# An antibody Fv against a cyclic nucleotide-binding domain-containing protein

The target is a cyclic nucleotide-binding domain-containing protein from unclassified Candidatus Tectomicrobia.

Target sequence, possibly one domain of the protein: MDKLECVARIPLFEGFPQRLLKKIGALCVERNYQANEVICREGTTGLGLFFIVEGWVEVFGTSRAGREKSLALLGPGEMFGEMMILDNHPRSASVRSMQPATCYLMPQWDFKRLLKDYPEIAVKMLPTLVKRIRELDKAMVG

Starting heavy (HC) and light (LC) chains, each numbered sequentially: VH: EVQLLESGGGLVQPGGSLRLSCAASGFTLIIYAMSWVRQAPGKGLEWVSAIFNSGASTYYADSVKGRFTISRDNSKNTLYLQMNSLRAEDTAVYYCAKSEKSRFVLDFWGQGTLVTVSS VL: DIQMTQSPSSLSASVGDRVTITCRASQSKNSIINWYQQKPGKAPKLLIYAGKYLASGVPSRFSGSGSGTDFTLTISSLQPEDFATYYCQQQGSSSSTFGQGTKVEIK

This is the structural model for those sequences.
């Protein structure tokens, strides 16, 4: 499947014309991960936003007791890394692959510019952000 | 407290139409992926349809594609399943389910509503 | 579409027995396996997600394992409330498929 087809399947970009999807694809860099590879670490600053093309990843954090806690499972078409980009704070959770995975990485600057030009993308992100907040709240209780 | 309440089931003739509703309370429906799953009497579970939390992405099992439409009304916090061109094999209890951990992990289920398609 | 085949279709066991239910996916690509319990007349209940994680409130006697195309649900010491039908579920990128179910009956 070529890059344009992969980008077109991302729900965040649904309904965009092919010309815009090509531009979005050109902003993305392909990243491949082996099973059980950490992609993002809690407390670090990241390079950008990840979109999953193939495979599944696990979002996890450290509980107050110091143990790892699974927060979410993300699959093809879903994204992660968005909260650090939006508020420029260190990552609130870590991400690792559960199986071999392919992601598209959009650099932080390119994504911020894309949001300025197409603010409807930010509206589409809101449900995902609220779900992330609720997942973090549950982890903090436990 | 999360609650899901299905309604709209009943007896309908082959070729007919029916709309199922799933009223959600204790959470904001648009935030989560939602599914319909059915179970024919005495049979196993069959996933029917899903709508993802990002809005317009809808998915269907091959057995219902083109005949069923999943939708939601965020102002009423309600999920719908419009079923057209009904067949006898669509006879089942229909459950709505909420995903929390992942879009197809069905964390919470309603009680179901029975749809019977018979002459 | 991915097919899910459960084995066995039914089994009889006594309280205290170790029970193993197997689920085979027709292919492994983009597959995550979840497990559900259903008692007669009730909605299904999530037991295990992503092959190994216990859902909230599920006793530790339930465990899941497996990879690739072969997955198992294990009940380490069967209790009276565990007599039910168990379903595996494959979750893909845009669709999901349940196995046909395994009925666990009292011996």
């Amino acid at each position: 499947m070529d890059k344009l087809e992969c980008v077109a399947r991302i729900p965040l970009f649904e309904g965009f014309p092919q010309r815009l999807l090509k531009k979005i694809g050109a902003l993305c860099v392909e990243r491949n991960y082996q099973a059980n590879e950490v992609i993002c670490r809690e407390g670090t600053t990241g390079l950008g936003l990840f979109f999953i093309v193939e495979g599944w990843v696990e979002v996890f954090g450290t509980s107050r007791a110091g143990r790892e806690k699974s927060l979410a499972l993300l699959g093809p078409g879903e994204m992660f890394g968005e909260m650090m980009i939006l508020d420029n704070h260190p990552r609130s959770a870590s991400v690792r692959s559960m199986q071999p995975a392919t992601c598209y990485l959009m650099p932080q600057w390119d994504f911020k510019r894309l949001l300025k030009d197409y603010p409807e993308i930010a509206v589409k992100m809101l449900p995902t952000l609220v779900k992330r907040i609720r997942e973090l709240d549950k982890a903090m209780v436990g | 407290e999360v609650q899901l309440l299905e309604s709209g089931g009943g007896l309908v003739q082959p070729g007919g139409s029916l709309r199922l509703s799933c009223a959600a309370s204790g959470f904001t429906l648009i935030i989560y992926a939602m599914s319909w799953v059915r179970q024919a009497p005495g049979k196993g579970l069959e996933w029917v349809s899903a709508i993802f939390n990002s809005g317009a992405s809808t998915y269907y099992a091959d057995s219902v594609k083109g005949r069923f439409t999943i939708s939601r009304d965020n102002s009423k916090n309600t999920l719908y399943l419009q079923m057209n061109s009904l067949r006898a094999e669509d006879t089942a209890v229909y459950y709505c389910a909420k995903s929390e951990k992942s879009r197809f992990v069905l964390d919470f289920w309603g009680q179901g509503t029975l749809v019977t398609v018979s002459s | 579409d991915i097919q899910m085949t459960q084995s066995p279709s039914s089994l009889s066991a006594s309280v205290g027995d170790r029970v193993t239910i197997t689920c085979r996916a027709s292919q492994s690509k983009n597959s995550i396996i979840n497990w559900y319990q259903q008692k007669p007349g009730k909605a299904p209940k999530l037991l295990i997600y992503a092959g190994k994680y216990l859902a909230s409130g599920v006793p530790s006697r339930f465990s899941g394992s497996g990879s690739g195309t072969d997955f198992t649900l294990t009940i380490s010491s069967l209790q009276p409330e565990d007599f039910a039908t168990y379903y595996c579920q494959q979750q893909g990128s845009s669709s999901s498929t349940f196995g046909q179910g395994t009925k666990v009956e009292i011996k």

All structures and binding outcomes here are computed predictions, and none has been measured in an experiment.

## The heavy-chain loops around target L73, E78 and K131

Candidate 1 makes the change HC R103->F, and predicted binding is far weaker than for the starting design. In CDR-H3, the arginine forms a salt bridge with target E78 and a hydrogen bond to the backbone of target P76. Phenylalanine's side chain can supply neither, which probably explains why the model no longer places the antibody reliably. The starting design remains the running best.

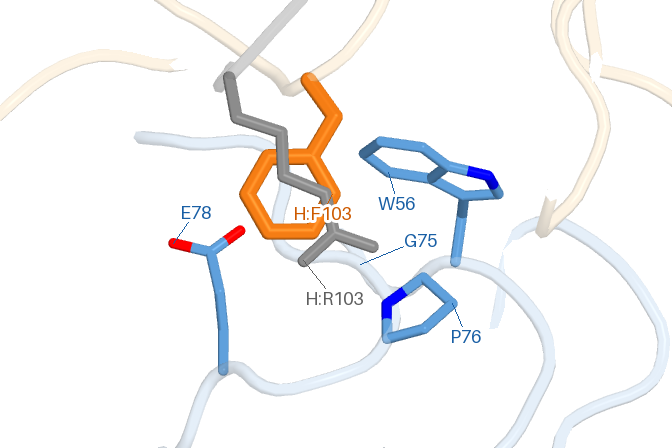
HC R103->F beside target W56, G75, P76 and E78, with the old side chain in gray, the new one in orange and target residues in blue. These views use one predicted model apiece and draw its polar contacts as dashes; a bond that most other predictions lack is treated as absent in the text.

Candidate 2 combines HC Y32->L / HC K101->R / LC S31->N, and expected affinity is about the same. HC L32 gives up the tyrosine's packing against target K131, and HC E100 loses its backbone hydrogen bond to that lysine. HC R101 keeps the main-chain hydrogen bond with target L73, which needs no particular side chain. LC position 31 loses a glancing contact with target Q99, while LC N30 settles against it. These shifts may offset one another, and none of the changes is kept.

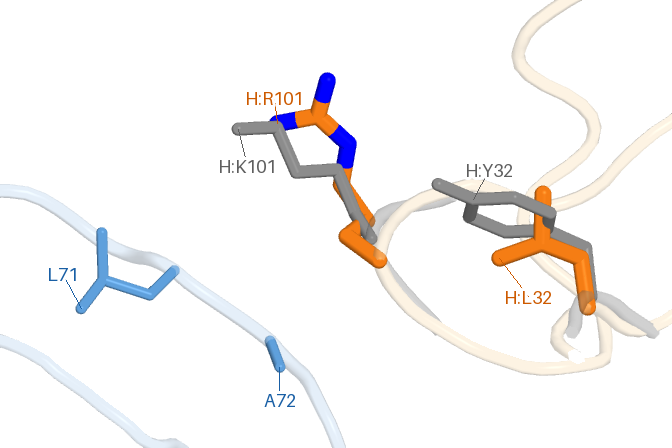
HC K101->R and HC Y32->L with target L71 and A72, the old binder laid onto the new pose.

With HC Y32->F / HC S102->A / LC Y53->G, candidate 3 is much less likely to bind, by the model. In the running best, HC Y32 rests on target K131, and HC S102 lies against target L73 and hydrogen-bonds to its backbone. LC Y53, in CDR-L2, hydrogen-bonds to target E58 and covers both it and target S70. Each change removes a hydroxyl, and the glycine removes a whole ring too. No dependable pose emerges, so the blame cannot be divided, and the set is dropped.

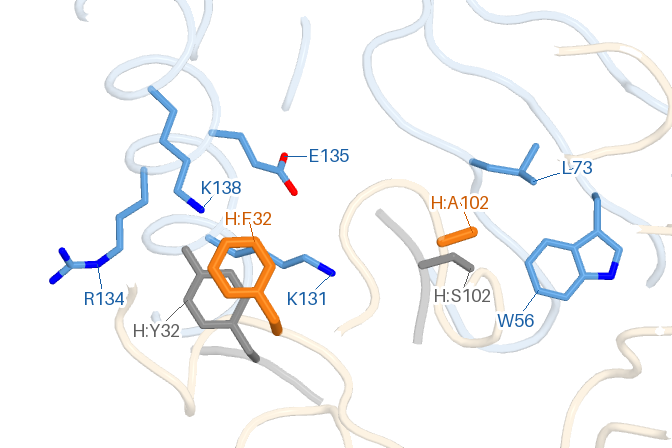
HC S102->A and HC Y32->F with target W56, L73, K131, R134, E135 and K138.

Candidate 4, HC S102->D, is computed to be strongly unfavorable. The small, neutral serine fits against target L73, whereas the aspartate variant finds no settled placement. A carboxylate is probably costly to bury against this strand, particularly with acidic target E78 nearby. The serine stays.

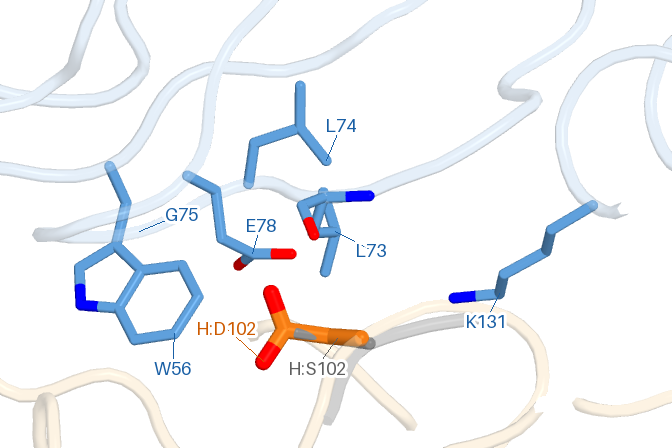
HC S102->D laid onto the earlier design's pose, with target W56, L73, L74, G75, E78 and K131.

## CDR-H2 and CDR-H1 at target E14 and the K131 helix

Candidate 5 introduces HC A56->S, leaving predicted binding essentially unchanged. The CDR-H2 alanine only grazes target E14, and serine adds a hydrogen bond to that loop residue. Such a bond may do little more than replace bonds to water. The change is not carried forward.

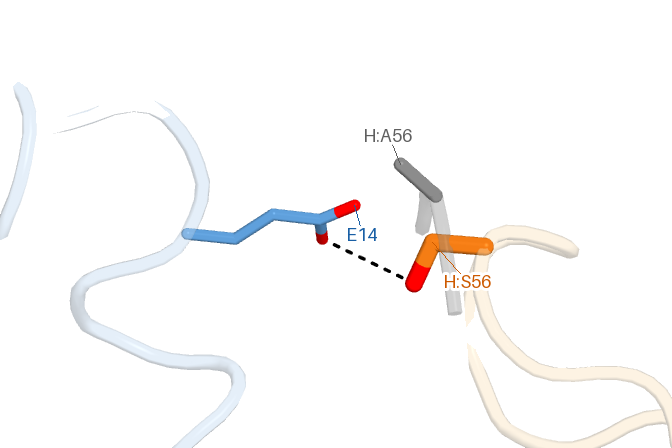
HC A56->S next to target E14.

In candidate 6, HC N53->I is expected to enhance affinity. The asparagine lightly touches target P127 and T128, and the isoleucine is just as lightly engaged with target T128 and K131. The clearer difference is in CDR-H1, where HC I31 gains packing against target P127 and R134. The benefit may therefore come from better seating of the neighboring loop on the helix, even though HC E100 now approaches the like-charged target E135. This design becomes the running best.

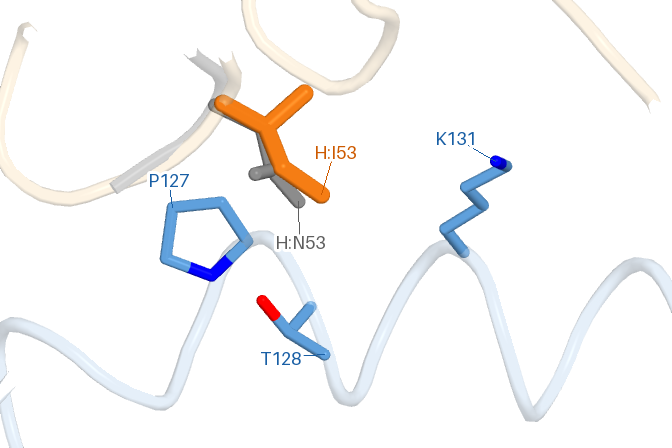
HC N53->I with target P127, T128 and K131.

Candidate 7 adds HC Y32->I, and the modelled interface deteriorates sharply. The tyrosine's contact with target K131 disappears, and HC I31 comes away from target P127, K131 and R134. New packing between LC A50 and target M98 does not compensate. Leucine at HC position 32 also lost the lysine contact in candidate 2 without a net penalty, though alongside other changes. The likelier problem is thus that beta-branched isoleucine disturbs its neighbor HC I31. The tyrosine is retained.

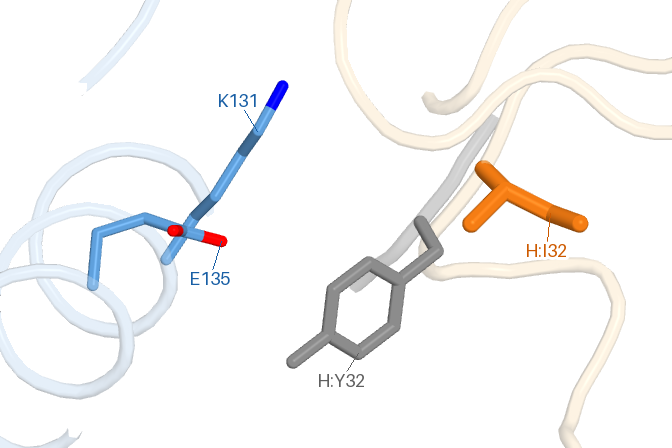
HC Y32->I with target K131 and E135.

## CDR-H3 and CDR-L3 along target L73 to E78

Candidate 8 makes the change HC S102->D on the design carrying HC I53, and predicted binding is again far weaker. The serine's packing and hydrogen bond at target L73 give way to a complex with no trustworthy arrangement. Seeing this in both backgrounds suggests a local intolerance of aspartate's charge or size. The running best stands.

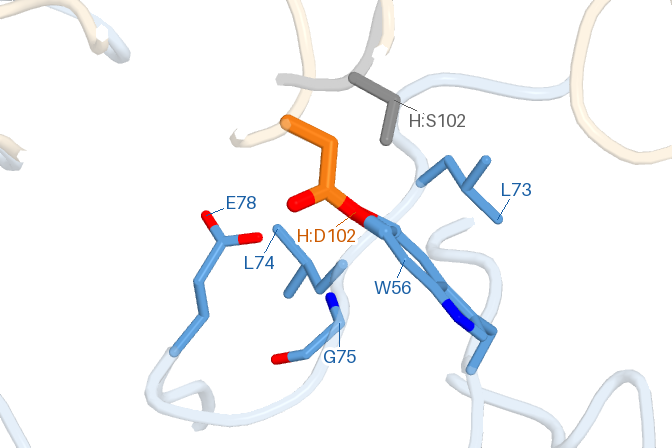
HC S102->D with target W56, L73, L74, G75 and E78.

Candidate 9 brings together HC F52->Q / HC K101->H / LC S94->Y, and the modelled interface improves. Neither HC F52 nor LC S94 has a stable partner beforehand. Now HC Q52 hydrogen-bonds to target E78, and LC Y94 in CDR-L3 lies against target P76, a common pairing of aromatic ring and proline. HC H101 preserves the main-chain bond with target L73.

Elsewhere, HC I30 reaches target P127, and HC E100 moves away from target E135. The hydrogen bonds from HC E100 to target K131 and from HC S102 to target L73 are lost, so neither appears essential. This comparison alone cannot credit any single change, and all three pass into the running best.

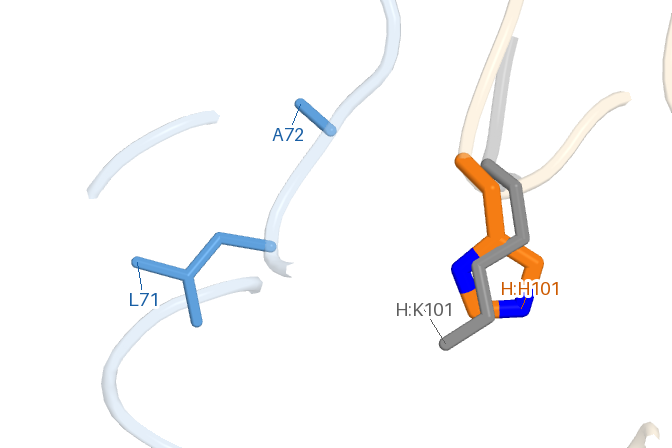
HC K101->H with target L71 and A72.

Candidate 10, HC R103->W / HC F104->W / LC A50->V, is expected to reduce affinity greatly. In the running best, HC R103 and HC F104 both lean on target W56, the arginine also engages target P76 and E78, and LC A50 sits against target L73. The variant has no reliable pose. Losing the arginine could be enough, as in candidate 1, although added bulk at the other positions may contribute. All three changes are discarded.

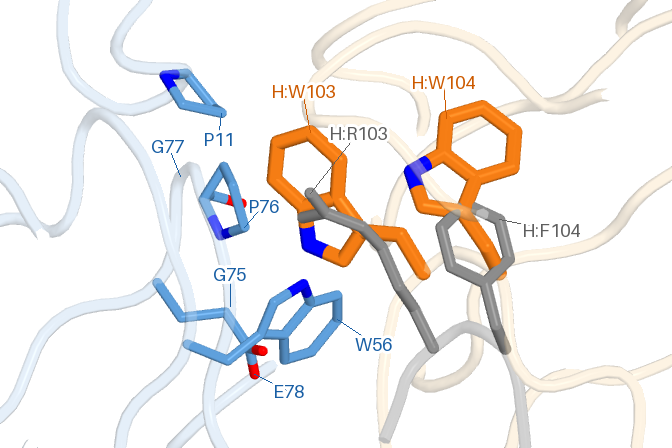
HC R103->W and HC F104->W with target P11, W56, G75, P76, G77 and E78.

Candidate 11 makes the change LC Y94->S and is less likely to bind, by the model. The ring's packing on target P76 vanishes, and serine makes no lasting contact in its place. Because this reverses just one part of candidate 9, it shows that the tyrosine contributes to predicted binding in its own right. LC Y94 stays.

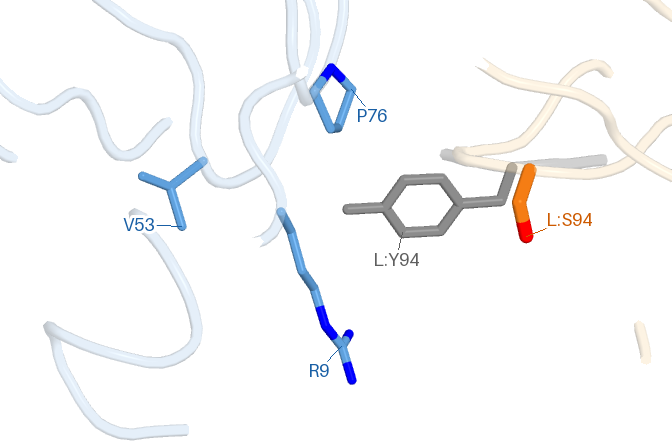
LC Y94->S with target R9, V53 and P76.

## CDR-H2 and CDR-H3 between the target helix and the S70 strand

For candidate 12, HC S54->A is computed to be roughly neutral. Either side chain rests on target P127, suggesting that the hydroxyl matters little. HC S102 regains its hydrogen bond to the backbone of target L73 and LC N30 meets target Q99, while HC I30 loses touch with target P127. The running best keeps its serine.

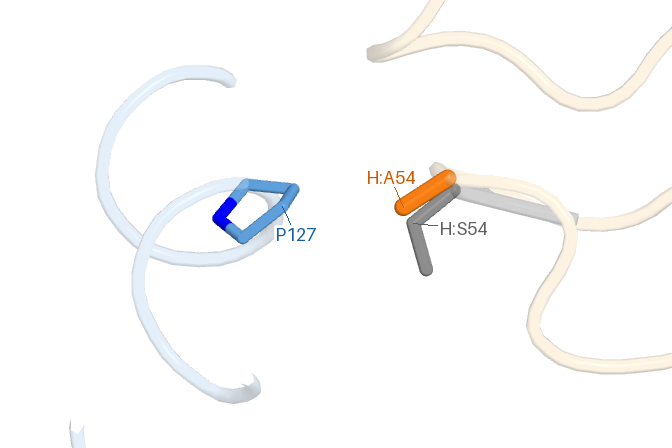
HC S54->A beside target P127.

Candidate 13 carries HC E100->Y, and predicted binding is stronger. The glutamate's salt bridge with target K138 is lost, and the tyrosine has no consistent target contact, so its own contacts do not explain the result. Next to it, however, HC H101 gains a hydrogen bond to target S70 and packing against target S70 and L71. The tyrosine may favor a CDR-H3 shape that lies closer along this strand. It joins the running best.

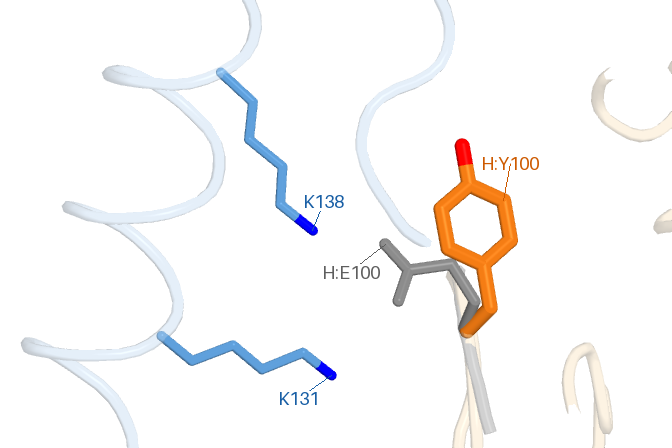
HC E100->Y with target K131 and K138.

Candidate 14 applies HC I53->L / HC S54->Q / HC H101->M, which is computed to be unfavorable. HC position 53 shifts its packing from target K131 to target P127 and T128. HC Q54 stays on target P127 and adds a hydrogen bond to the backbone of target K124, while HC S102 gains contact with target W56. HC M101 still covers target S70 through L73 and keeps the main-chain bond, but lacks histidine's hydrogen bonds to target S70 and the backbone of target A72. Those losses, or the move off target K131, may outweigh the gains. None of the changes is adopted.

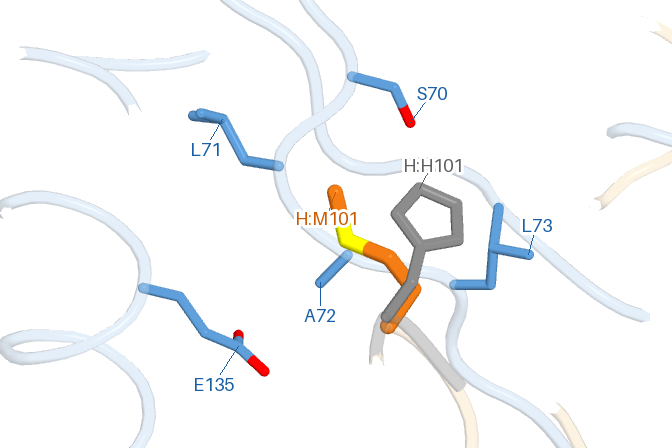
HC H101->M with target S70, L71, A72, L73 and E135.

With HC S99->F / HC H101->S / LC Q91->R in candidate 15, the modelled interface deteriorates severely. HC F99 loses the serine's faint contact with target K131. HC S101 holds on to target L73 but no longer reaches target S70 through A72. LC R91 lies against target W56 as the glutamine does, although LC I32 comes off that ring.

CDR-H3 also rearranges. HC S102 trades its packing on target L73 for a hydrogen bond to target E78, HC F104 meets target L73 and M98, and HC R103 loses its salt bridge to target E78. The broken bridge and reduced strand coverage are plausible causes, but no single change is isolated. The running best is unchanged.

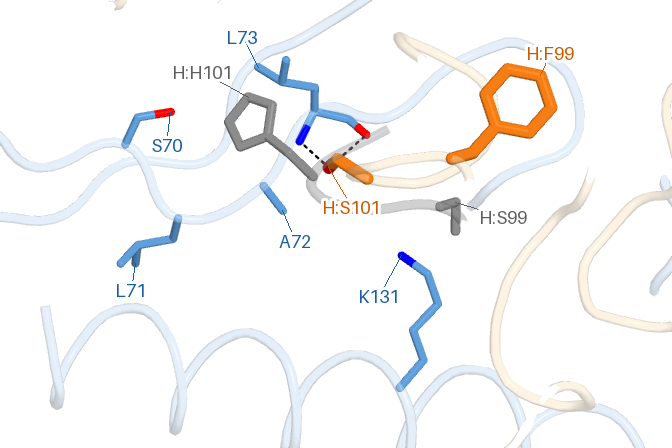
HC H101->S and HC S99->F with target S70, L71, A72, L73 and K131.

## The whole interface

The best design overall is candidate 13, which carries HC F52->Q / HC N53->I / HC E100->Y / HC K101->H / LC S94->Y. Its predicted binding is far stronger than that of the starting design, and its interface is modelled with confidence.

Final sequences: VH: EVQLLESGGGLVQPGGSLRLSCAASGFTLIIYAMSWVRQAPGKGLEWVSAIQISGASTYYADSVKGRFTISRDNSKNTLYLQMNSLRAEDTAVYYCAKSYHSRFVLDFWGQGTLVTVSS VL: DIQMTQSPSSLSASVGDRVTITCRASQSKNSIINWYQQKPGKAPKLLIYAGKYLASGVPSRFSGSGSGTDFTLTISSLQPEDFATYYCQQQGSYSSTFGQGTKVEIK

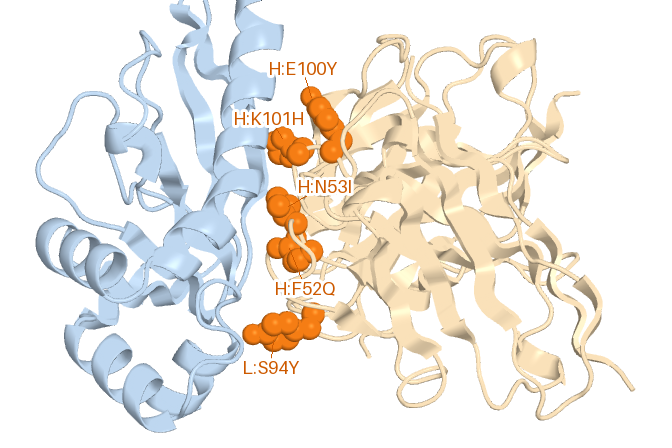
The final complex, with the target in pale blue, the binder in pale orange and side chains that differ from the start as orange spheres.

The predictions favor a CDR-H3 that follows the target strand from S70 to L73. Histidine suits HC position 101, adding side-chain hydrogen bonds to the main-chain pairing. HC position 102 does best with the small, neutral serine, and HC position 103 with an arginine that reaches target P76 and E78. At HC position 100, tyrosine is preferred to glutamate, apparently for an indirect reason.

Around that core, the predictions favor nonpolar and aromatic packing. HC I30, I31, Y32 and I53 cover the target helix from P127 to R134. HC F104, LC I32 and LC Q91 surround target W56, and LC Y53 meets target E58 and S70, although none of these binder residues is tested alone. LC Y94 has direct support, and in the final model it engages target R9 as well as P76. The value of HC Q52 is uncertain, since its hydrogen bond to target E78 does not persist there.

The predictions disfavor aspartate at HC position 102, an aromatic replacement for HC R103, isoleucine at HC position 32 and loss of the ring at LC position 94. Methionine or serine at HC position 101 is suspect, though each appears only alongside other changes. Extra hydrogen bonds from CDR-H2 to target E14 or K124 come with no net predicted gain, so the model's preference seems to be for keeping the loops well seated on the strand and helix.